# Side-chain changes in a minibinder against molybdopterin oxidoreductase

The target is a molybdopterin oxidoreductase from Bacteroidota, possibly a single domain of it.

Target sequence: MHIGHYIELVHKGHQDLAEALRKVALHHVVEPDIVANCTMLATWSDQLVLDLQPFVDYYGEEKDREPDRMKSILFVKPRTGGMGLLRDLHDLWLMSNEAELCCLVLKMAAMGLGDEALLSACNTMEKQTKRQTAWLLTRIKSAAPQTLIAAE

Starting binder sequence: GKTRKILEKIFESFLGMLPDDDAEDADEVFDEFVDNVRHQFMEDASEEDKEAFEEVVEEFRDKIS

Co-folded model of the target and the binder:
Amino acid sequence: MHIGHYIELVHKGHQDLAEALRKVALHHVVEPDIVANCTMLATWSDQLVLDLQPFVDYYGEEKDREPDRMKSILFVKPRTGGMGLLRDLHDLWLMSNEAELCCLVLKMAAMGLGDEALLSACNTMEKQTKRQTAWLLTRIKSAAPQTLIAAE
Amino acid sequence: GKTRKILEKIFESFLGMLPDDDAEDADEVFDEFVDNVRHQFMEDASEEDKEAFEEVVEEFRDKIS
């Protein structure tokens, strides 16, 4: 079954998102709402990674993983200033949207398979990922006018 | 003052996490956020700043209800 590959994709996606959220928080310490909110969003991804681990273990077949190294260079160098923050929020939003779509695909597969435990995990993940995406979008909306118009 | 305005900015930004159709869990999410902010910003704060923090928390709790 290909469901194991998709579970691993979502699992890795939240590991990467948690790391990225924390890096953005560290890079923008002068924005206290970024620090507070990105830290909380990262803890939600951490918990989802823990919640998914039993399903990774059960459904994982052929432990061939796509290399993670291409993503490991994201957020390594701090971006600064208003444009730096807007670009970081943009990238975080893209990551959270990918995680949200992958969760939906996995949820539909769980329904078709009749795995009630996996479906319950997907419902929780969907709710939390929507909150992550919603906040990131809201913060992009608030950052955009200040960054794109006020910046010299 | 200055601390209160910073805290209000933090909590106003937090409201963006709560979509309209998700009000049932709002109190639990809010309490988790309060605990995170207290741990991250208030552990070493003055008693005056801690009091301002709790006032802001009560203000935003009313907004969520």

All structures and outcomes described here are computed predictions, and none has been measured.

## 1. I6L

Ile6, in helix 1 of the binder, rests against target Pro32. Computed for I6L, binding is weaker than in the parent, here the starting design. Leu6 still touches Pro32, so the contacts do not explain the loss, although the branching of isoleucine may fit the proline ring more closely.

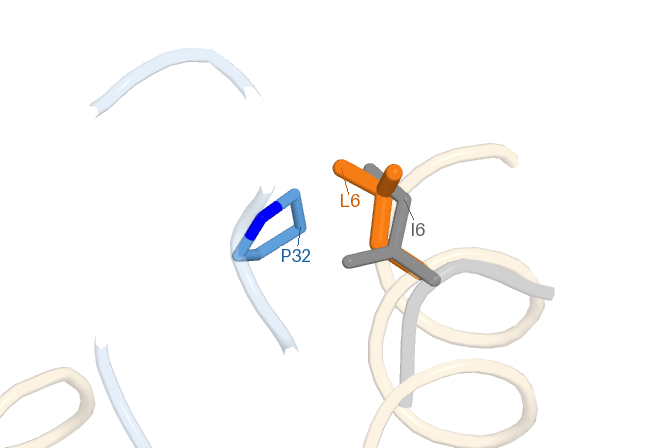
The I6L change beside target Pro32, with the old side chain in gray, the new one in orange and the target in blue. The close-ups each come from a single predicted structure, whose polar contacts are dashed; the description keeps to bonds found in a majority of the models.

## 2. D25E+F33M

Binder Asp25, in a loop, forms salt bridges with target Lys127 and Arg131, while Phe33 in helix 2 lies against target Ala36, Asn37 and Met40. Engineered into the parent, D25E+F33M loosens predicted binding.

Glu25 keeps only the bridge to Arg131, and Met33 reaches only target Met40. Elsewhere, binder Met17 leaves target Asn37, while binder Ile10, Asn36 and Gln40 gain contacts. Losing either the salt bridge or the broad aromatic face could be responsible.

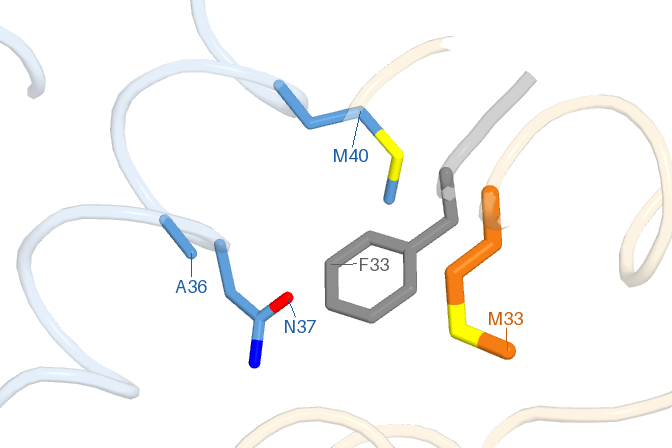
The F33M change with target Ala36, Asn37 and Met40.

## 3. F33N

This design replaces the ring of binder Phe33, which covers target Ala36, Asn37 and Met40, with a small amide. In the prediction, F33N appears to impair binding severely. No reliable bound arrangement emerges, so new contacts cannot be assigned. Together with the methionine variant, this suggests that the patch favors a large, flat hydrophobic group.

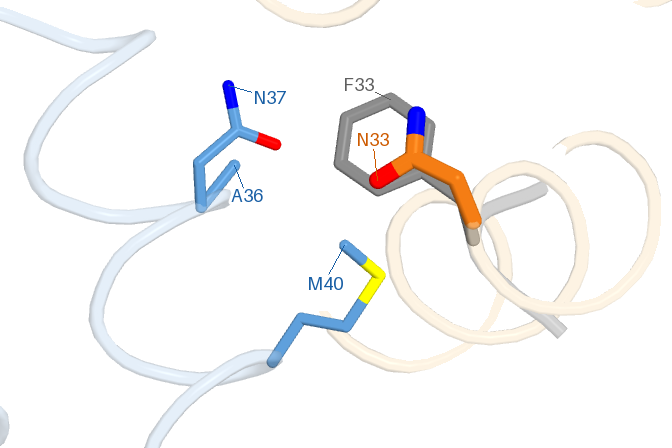
The F33N change with target Ala36, Asn37 and Met40.

## 4. I10H

Binder Ile10 lies one helical turn from Ile6 and also touches target Pro32. When evaluated, I10H hurts predicted binding by a large margin. The binder can no longer be placed on the target with confidence. A polar imidazole is probably a poor substitute for an aliphatic group against the proline.

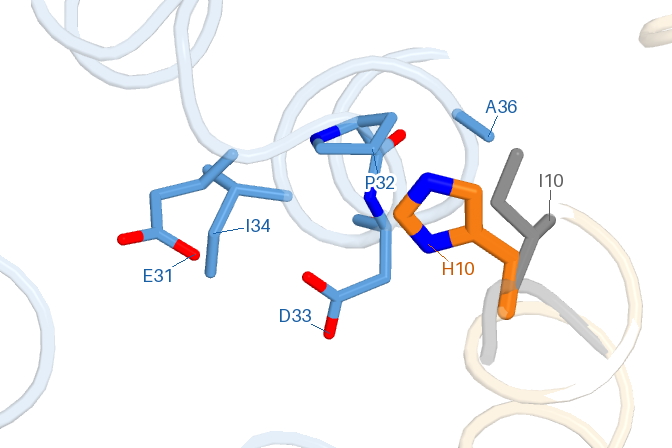
The I10H variant laid onto the parent's pose, with target Glu31, Pro32, Asp33, Ile34 and Ala36.

## 5. G16N+E32Y

Binder Gly16, in helix 1, only grazes target Ala134, Trp135 and Thr138. Binder Glu32, in helix 2, lies against target Met40 and hydrogen-bonds to target Trp44. If G16N+E32Y is applied, binding is expected to go down.

Asn16 now meets Thr138, and Tyr32 contacts Met40 and Trp44 while hydrogen-bonding to target Thr43 instead. Binder Asn36 and Gln40 gain contacts, but Met17 separates from target Asn37 and Trp44, and Phe33 from target Ala36. The added bulk may disturb existing packing, though neither change is isolated.

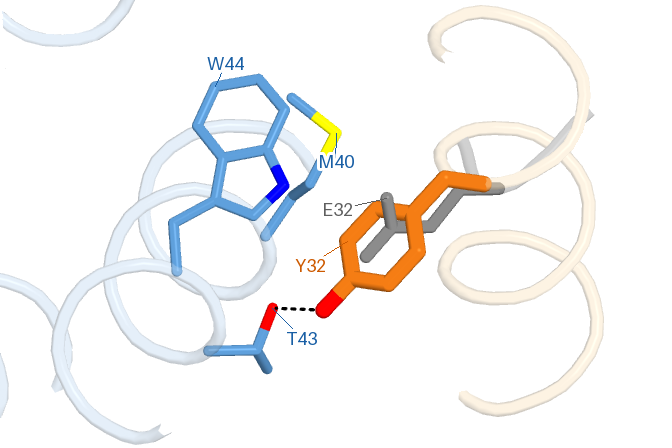
The E32Y change with target Met40, Thr43 and Trp44.

## 6. I10K

Here lysine replaces binder Ile10, the helix 1 residue against target Pro32. Modelled binding under I10K is greatly impaired. As with histidine, the complex has no dependable pose. Both results suggest that this position needs a nonpolar side chain, whether to cover the proline or to support the binder's own fold.

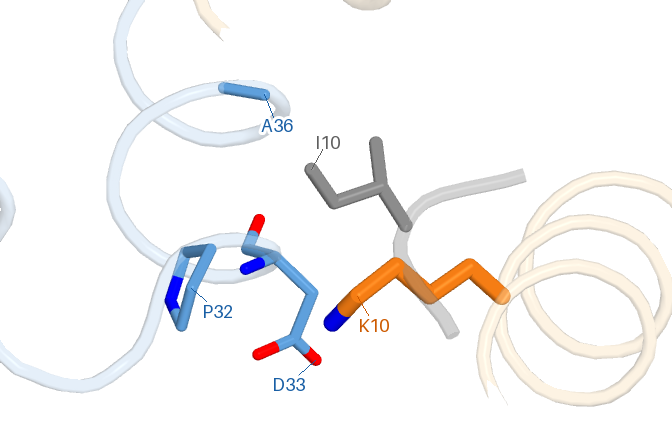
The I10K change with target Pro32, Asp33 and Ala36.

## 7. F41L

Binder Phe41, in helix 2, contacts target Val35 and Ala36. The computed result for F41L is weaker binding. Leu41 makes no consistent contact with the target, and binder Phe33 also loses Ala36. Leucine keeps the hydrophobic character but probably lacks the reach of the ring.

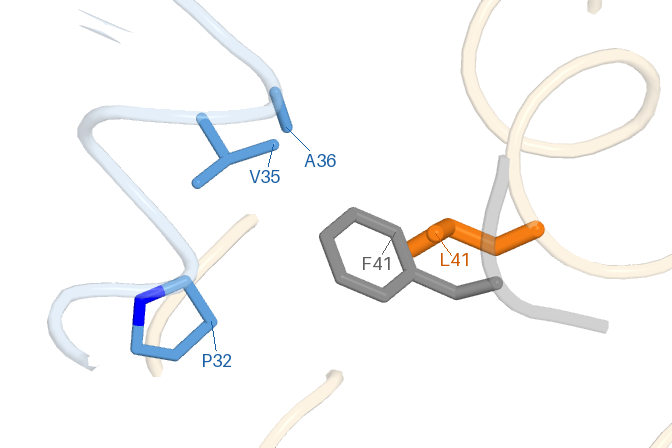
The F41L change with target Pro32, Val35 and Ala36.

## 8. N36H+E54A

Binder Asn36, in helix 2, only brushes target Met40, and Glu54 in helix 3 has no stable target contact. Introduced into the parent, N36H+E54A tightens predicted binding, and both changes are carried forward.

His36 packs against target Thr39 and Met40, and hydrogen-bonds to Thr39 and to the backbone of target Ala36 and Met40. Binder Gln40 gains a hydrogen bond to Thr39, while Phe33 loses target Ala36. Fuller coverage of this target helix is a plausible cause, but an indirect contribution from Ala54, which still lacks a stable contact, cannot be excluded.

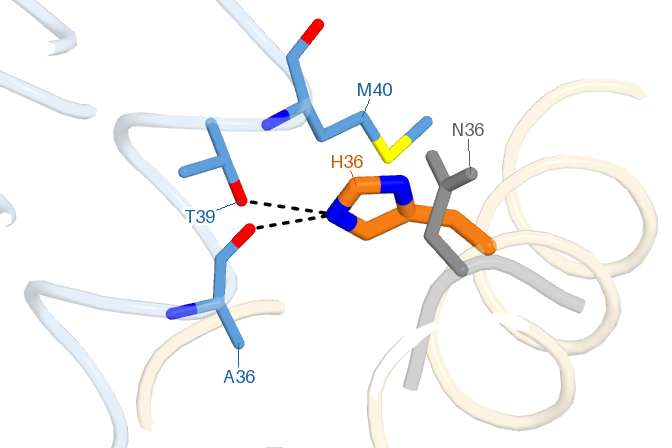
The N36H change with target Ala36, Thr39 and Met40.

## 9. V29I

In the new parent, binder Val29 in helix 2 touches target Trp44 and Arg131. V29I appears to improve modelled binding and is retained. Ile29 keeps both partners, binder Phe33 regains target Ala36, and binder Glu32 loses its packing against Trp44. The extra methylene probably fills the space beside the indole more completely while keeping the branched shape.

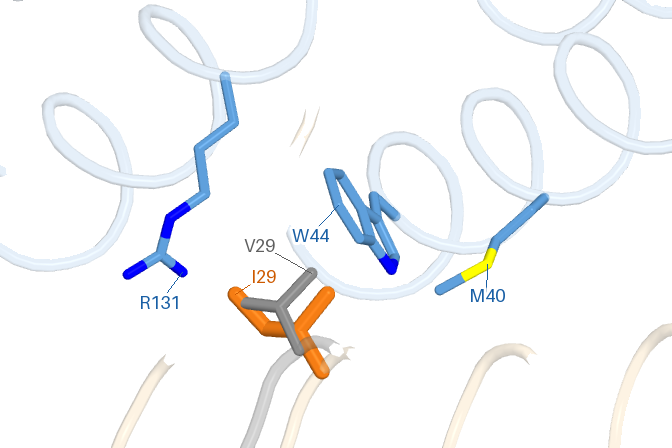
The V29I change with target Met40, Trp44 and Arg131.

## 10. E32R

This change reverses the charge of binder Glu32, which touches target Met40 and hydrogen-bonds to target Trp44. On evaluation, E32R hurts predicted binding. Arg32 hardly reaches either residue. Binder Pro19 gains contact with target Arg131, while Ile10 loses target Asp33. A likely reason for the decline is that a carboxylate can accept a hydrogen bond from the indole NH, whereas the arginine side chain cannot.

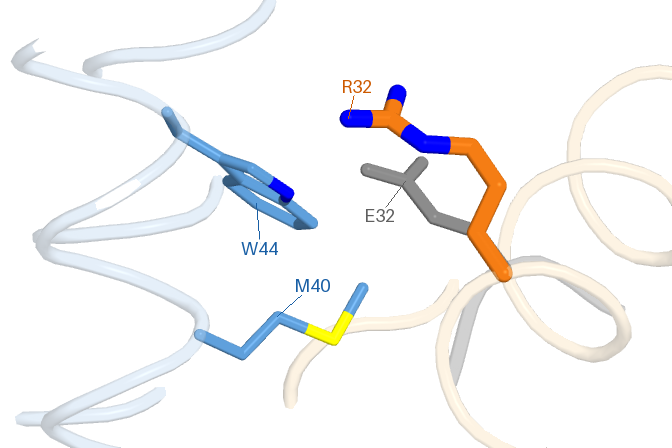
The E32R change with target Met40 and Trp44.

## 11. E32W

The same binder glutamate, next to target Met40 and Trp44, now becomes tryptophan. If E32W is applied, binding is predicted to fall sharply. Trp32 leans on Trp44 but loses the hydrogen bond and the Met40 contact, and binder Ile10 again leaves target Asp33. Tyrosine, arginine and tryptophan all forfeit the bond to Trp44, which suggests that extra bulk does not compensate for it.

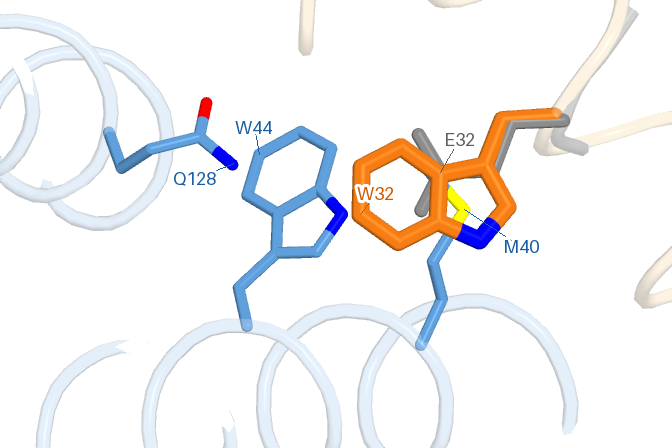
The E32W change with target Met40, Trp44 and Gln128.

## 12. H36I+Q40M

Binder His36 lies on target Thr39 and Met40, with hydrogen bonds to Thr39 and the nearby backbone. Binder Gln40, a turn further along helix 2, also bonds to Thr39. Predicted binding under H36I+Q40M is improved, and this design becomes the parent.

Those hydrogen bonds disappear. Ile36 rests on target Met40, and the binder's new Met40 spans target Val35, Ala36 and Thr39. Binder Phe41 shifts from Val35 and Ala36 to target Pro32. In the binder loop, Asp22 gains a salt bridge to target Arg131, and Asp25 loses its bridge to target Lys127. Nonpolar packing seems to suit this stretch of helix better than the polar network, although the two changes cannot be credited separately.

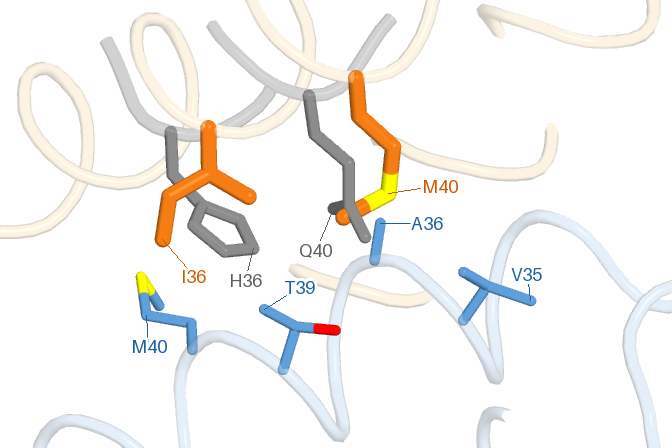
The H36I+Q40M changes with target Val35, Ala36, Thr39 and Met40.

## 13. D25E

Binder Asp25 now pairs only with target Arg131. Computed for D25E alone, binding is weaker. The longer Glu25 bridges both Arg131 and target Lys127, but binder Asp22 and Ile29 lose Arg131, and binder Ser13 loses a hydrogen bond to target Trp135. Both designs containing Glu25 fall behind their parents, so the shorter acid may fit the surrounding contacts better.

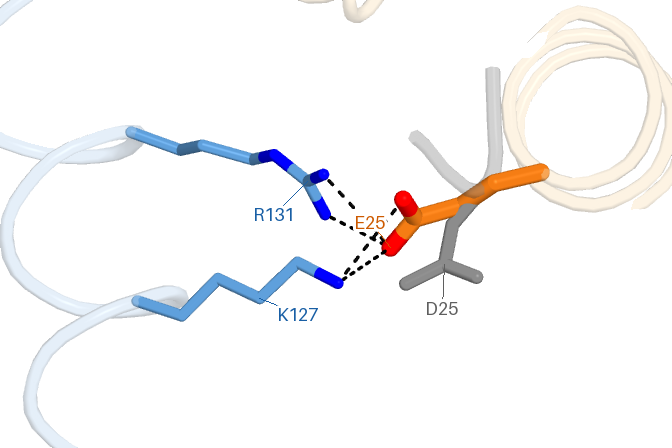
The D25E change with target Lys127 and Arg131.

## 14. K9Q+M17L

In binder helix 1, Lys9 skims target Asp33, while Met17 reaches target Asn37, Met40, Leu41, Trp44 and Trp135. Built into the parent, K9Q+M17L greatly loosens modelled binding.

Gln9 remains marginal, and Leu17 loses Asn37 and target Met40. Binder Ser13, Asp22 and Ile29 suffer the same losses as in the previous design, while Pro19, Asp25 and Glu32 gain contacts. Branched leucine probably cannot follow the pocket as flexible methionine does, but K9Q may also contribute.

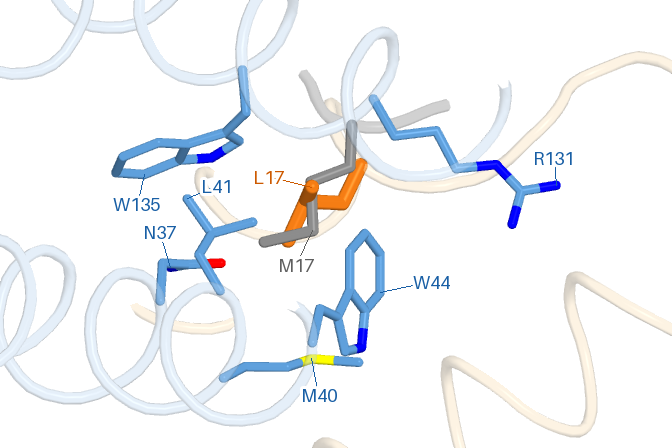
The M17L change with target Asn37, Met40, Leu41, Trp44, Arg131 and Trp135.

## 15. E24V+I29T

Binder Glu24, in the loop, forms a salt bridge with target Lys127 and a backbone hydrogen bond with target Arg131. Binder Ile29 sits against target Trp44 and Arg131. E24V+I29T appears to impair predicted binding strongly.

Val24 has no lasting target contact, and Thr29 keeps Trp44 but exchanges packing on Arg131 for a hydrogen bond. Binder Asp22 loses its salt bridge, although Asp25 regains Lys127 and Pro19 meets Arg131. The cost may come from removing a charge, from placing a smaller polar group beside the indole, or from both.

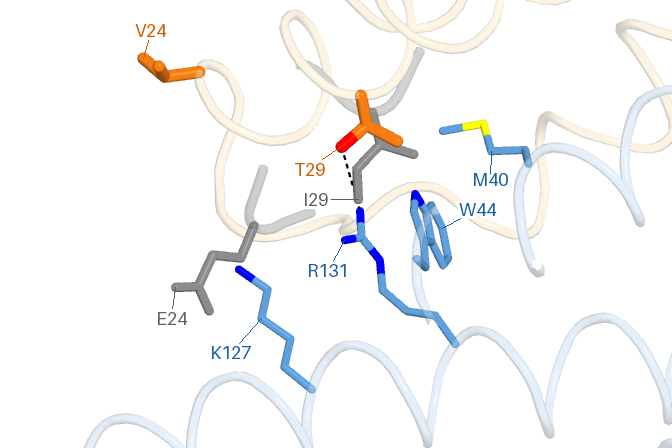
The E24V+I29T changes with target Met40, Trp44, Lys127 and Arg131.

## 16. D21A

Binder Asp21 lies in the loop without a consistent target partner. When evaluated, D21A neither clearly helps nor hurts predicted binding, and the parent is kept. Ala21 is similarly unengaged, which probably explains the tolerance. Binder Asp22 loses its bridge to target Arg131, suggesting that this bridge contributes little by itself.

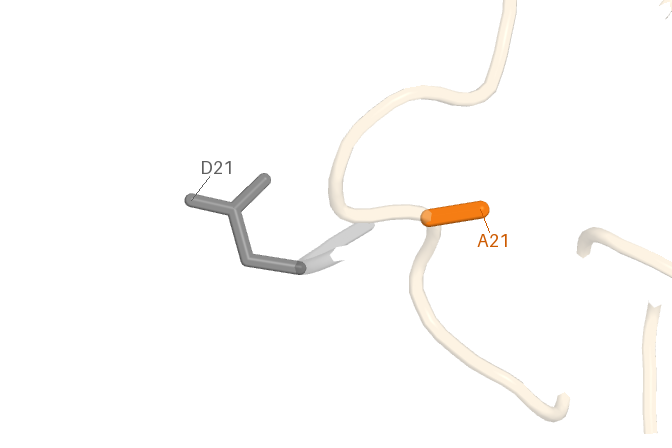
The D21A change with the parent laid onto the new pose and no target residue near enough to draw.

## 17. F14A

Binder Phe14, in helix 1, presses against target Met40. If F14A is applied, binding is expected to drop steeply. Ala14 loses that contact and only grazes target Asn37 and Trp135, and binder Asp22 again loses target Arg131. Removing the ring likely leaves a cavity at the interface and may also loosen the binder's core.

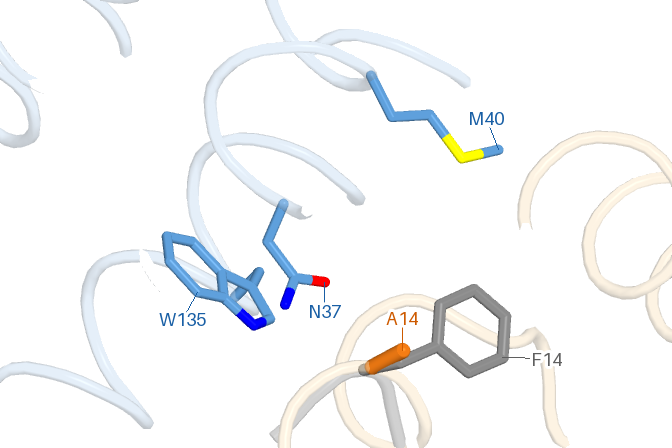
The F14A change with target Asn37, Met40 and Trp135.

## Final design

The best design is design 12, which carries V29I+N36I+Q40M+E54A relative to the start. Its predicted binding is far better than that of the starting design, and its interface is modelled with confidence.

Final binder sequence: GKTRKILEKIFESFLGMLPDDDAEDADEIFDEFVDIVRHMFMEDASEEDKEAFAEVVEEFRDKIS

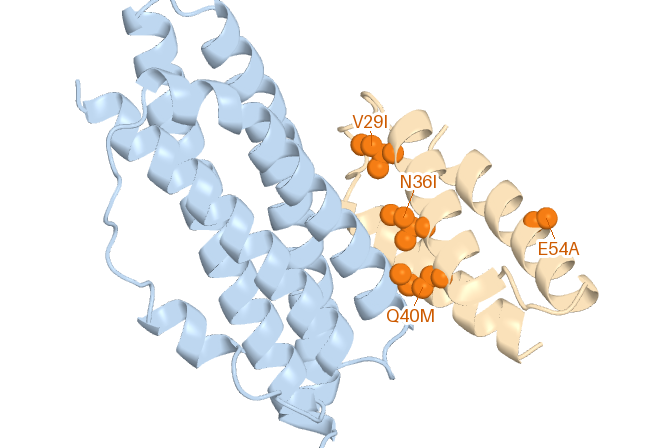
The whole final complex, with the target in pale blue, the binder in pale orange and side chains that differ from the start as orange spheres.

## What the target favors

The predictions favor a closely fitted hydrophobic face over target Met40, Trp44 and their neighbors. On the binder, this means aromatic rings at positions 14 and 33, isoleucine over valine at 29, and probably a flexible methionine at 17. Binder Ile6 and Ile10 cover target Pro32, joined by Phe41, whose ring is preferred to leucine in the starting design. Along the target helix from Val35 to Met40, the binder pair Ile36 and Met40 is favored over hydrogen-bonding histidine and glutamine.

Polar contacts border this face. Binder Glu32 bonds to target Trp44, and loop residues Glu24 and Asp25 pair with target Lys127 and Arg131. Binder Ser13 bonds to target Asp33 and Trp135, although its importance is untested.

The predictions disfavor polar or charged groups at binder position 10, smaller side chains at 14 and 33, bulky or positive replacements at 32, and a longer acid at 25. Position 21 tolerates alanine, but within the interface even conservative changes can lower predicted affinity, and a new contact may not repay the existing ones it displaces.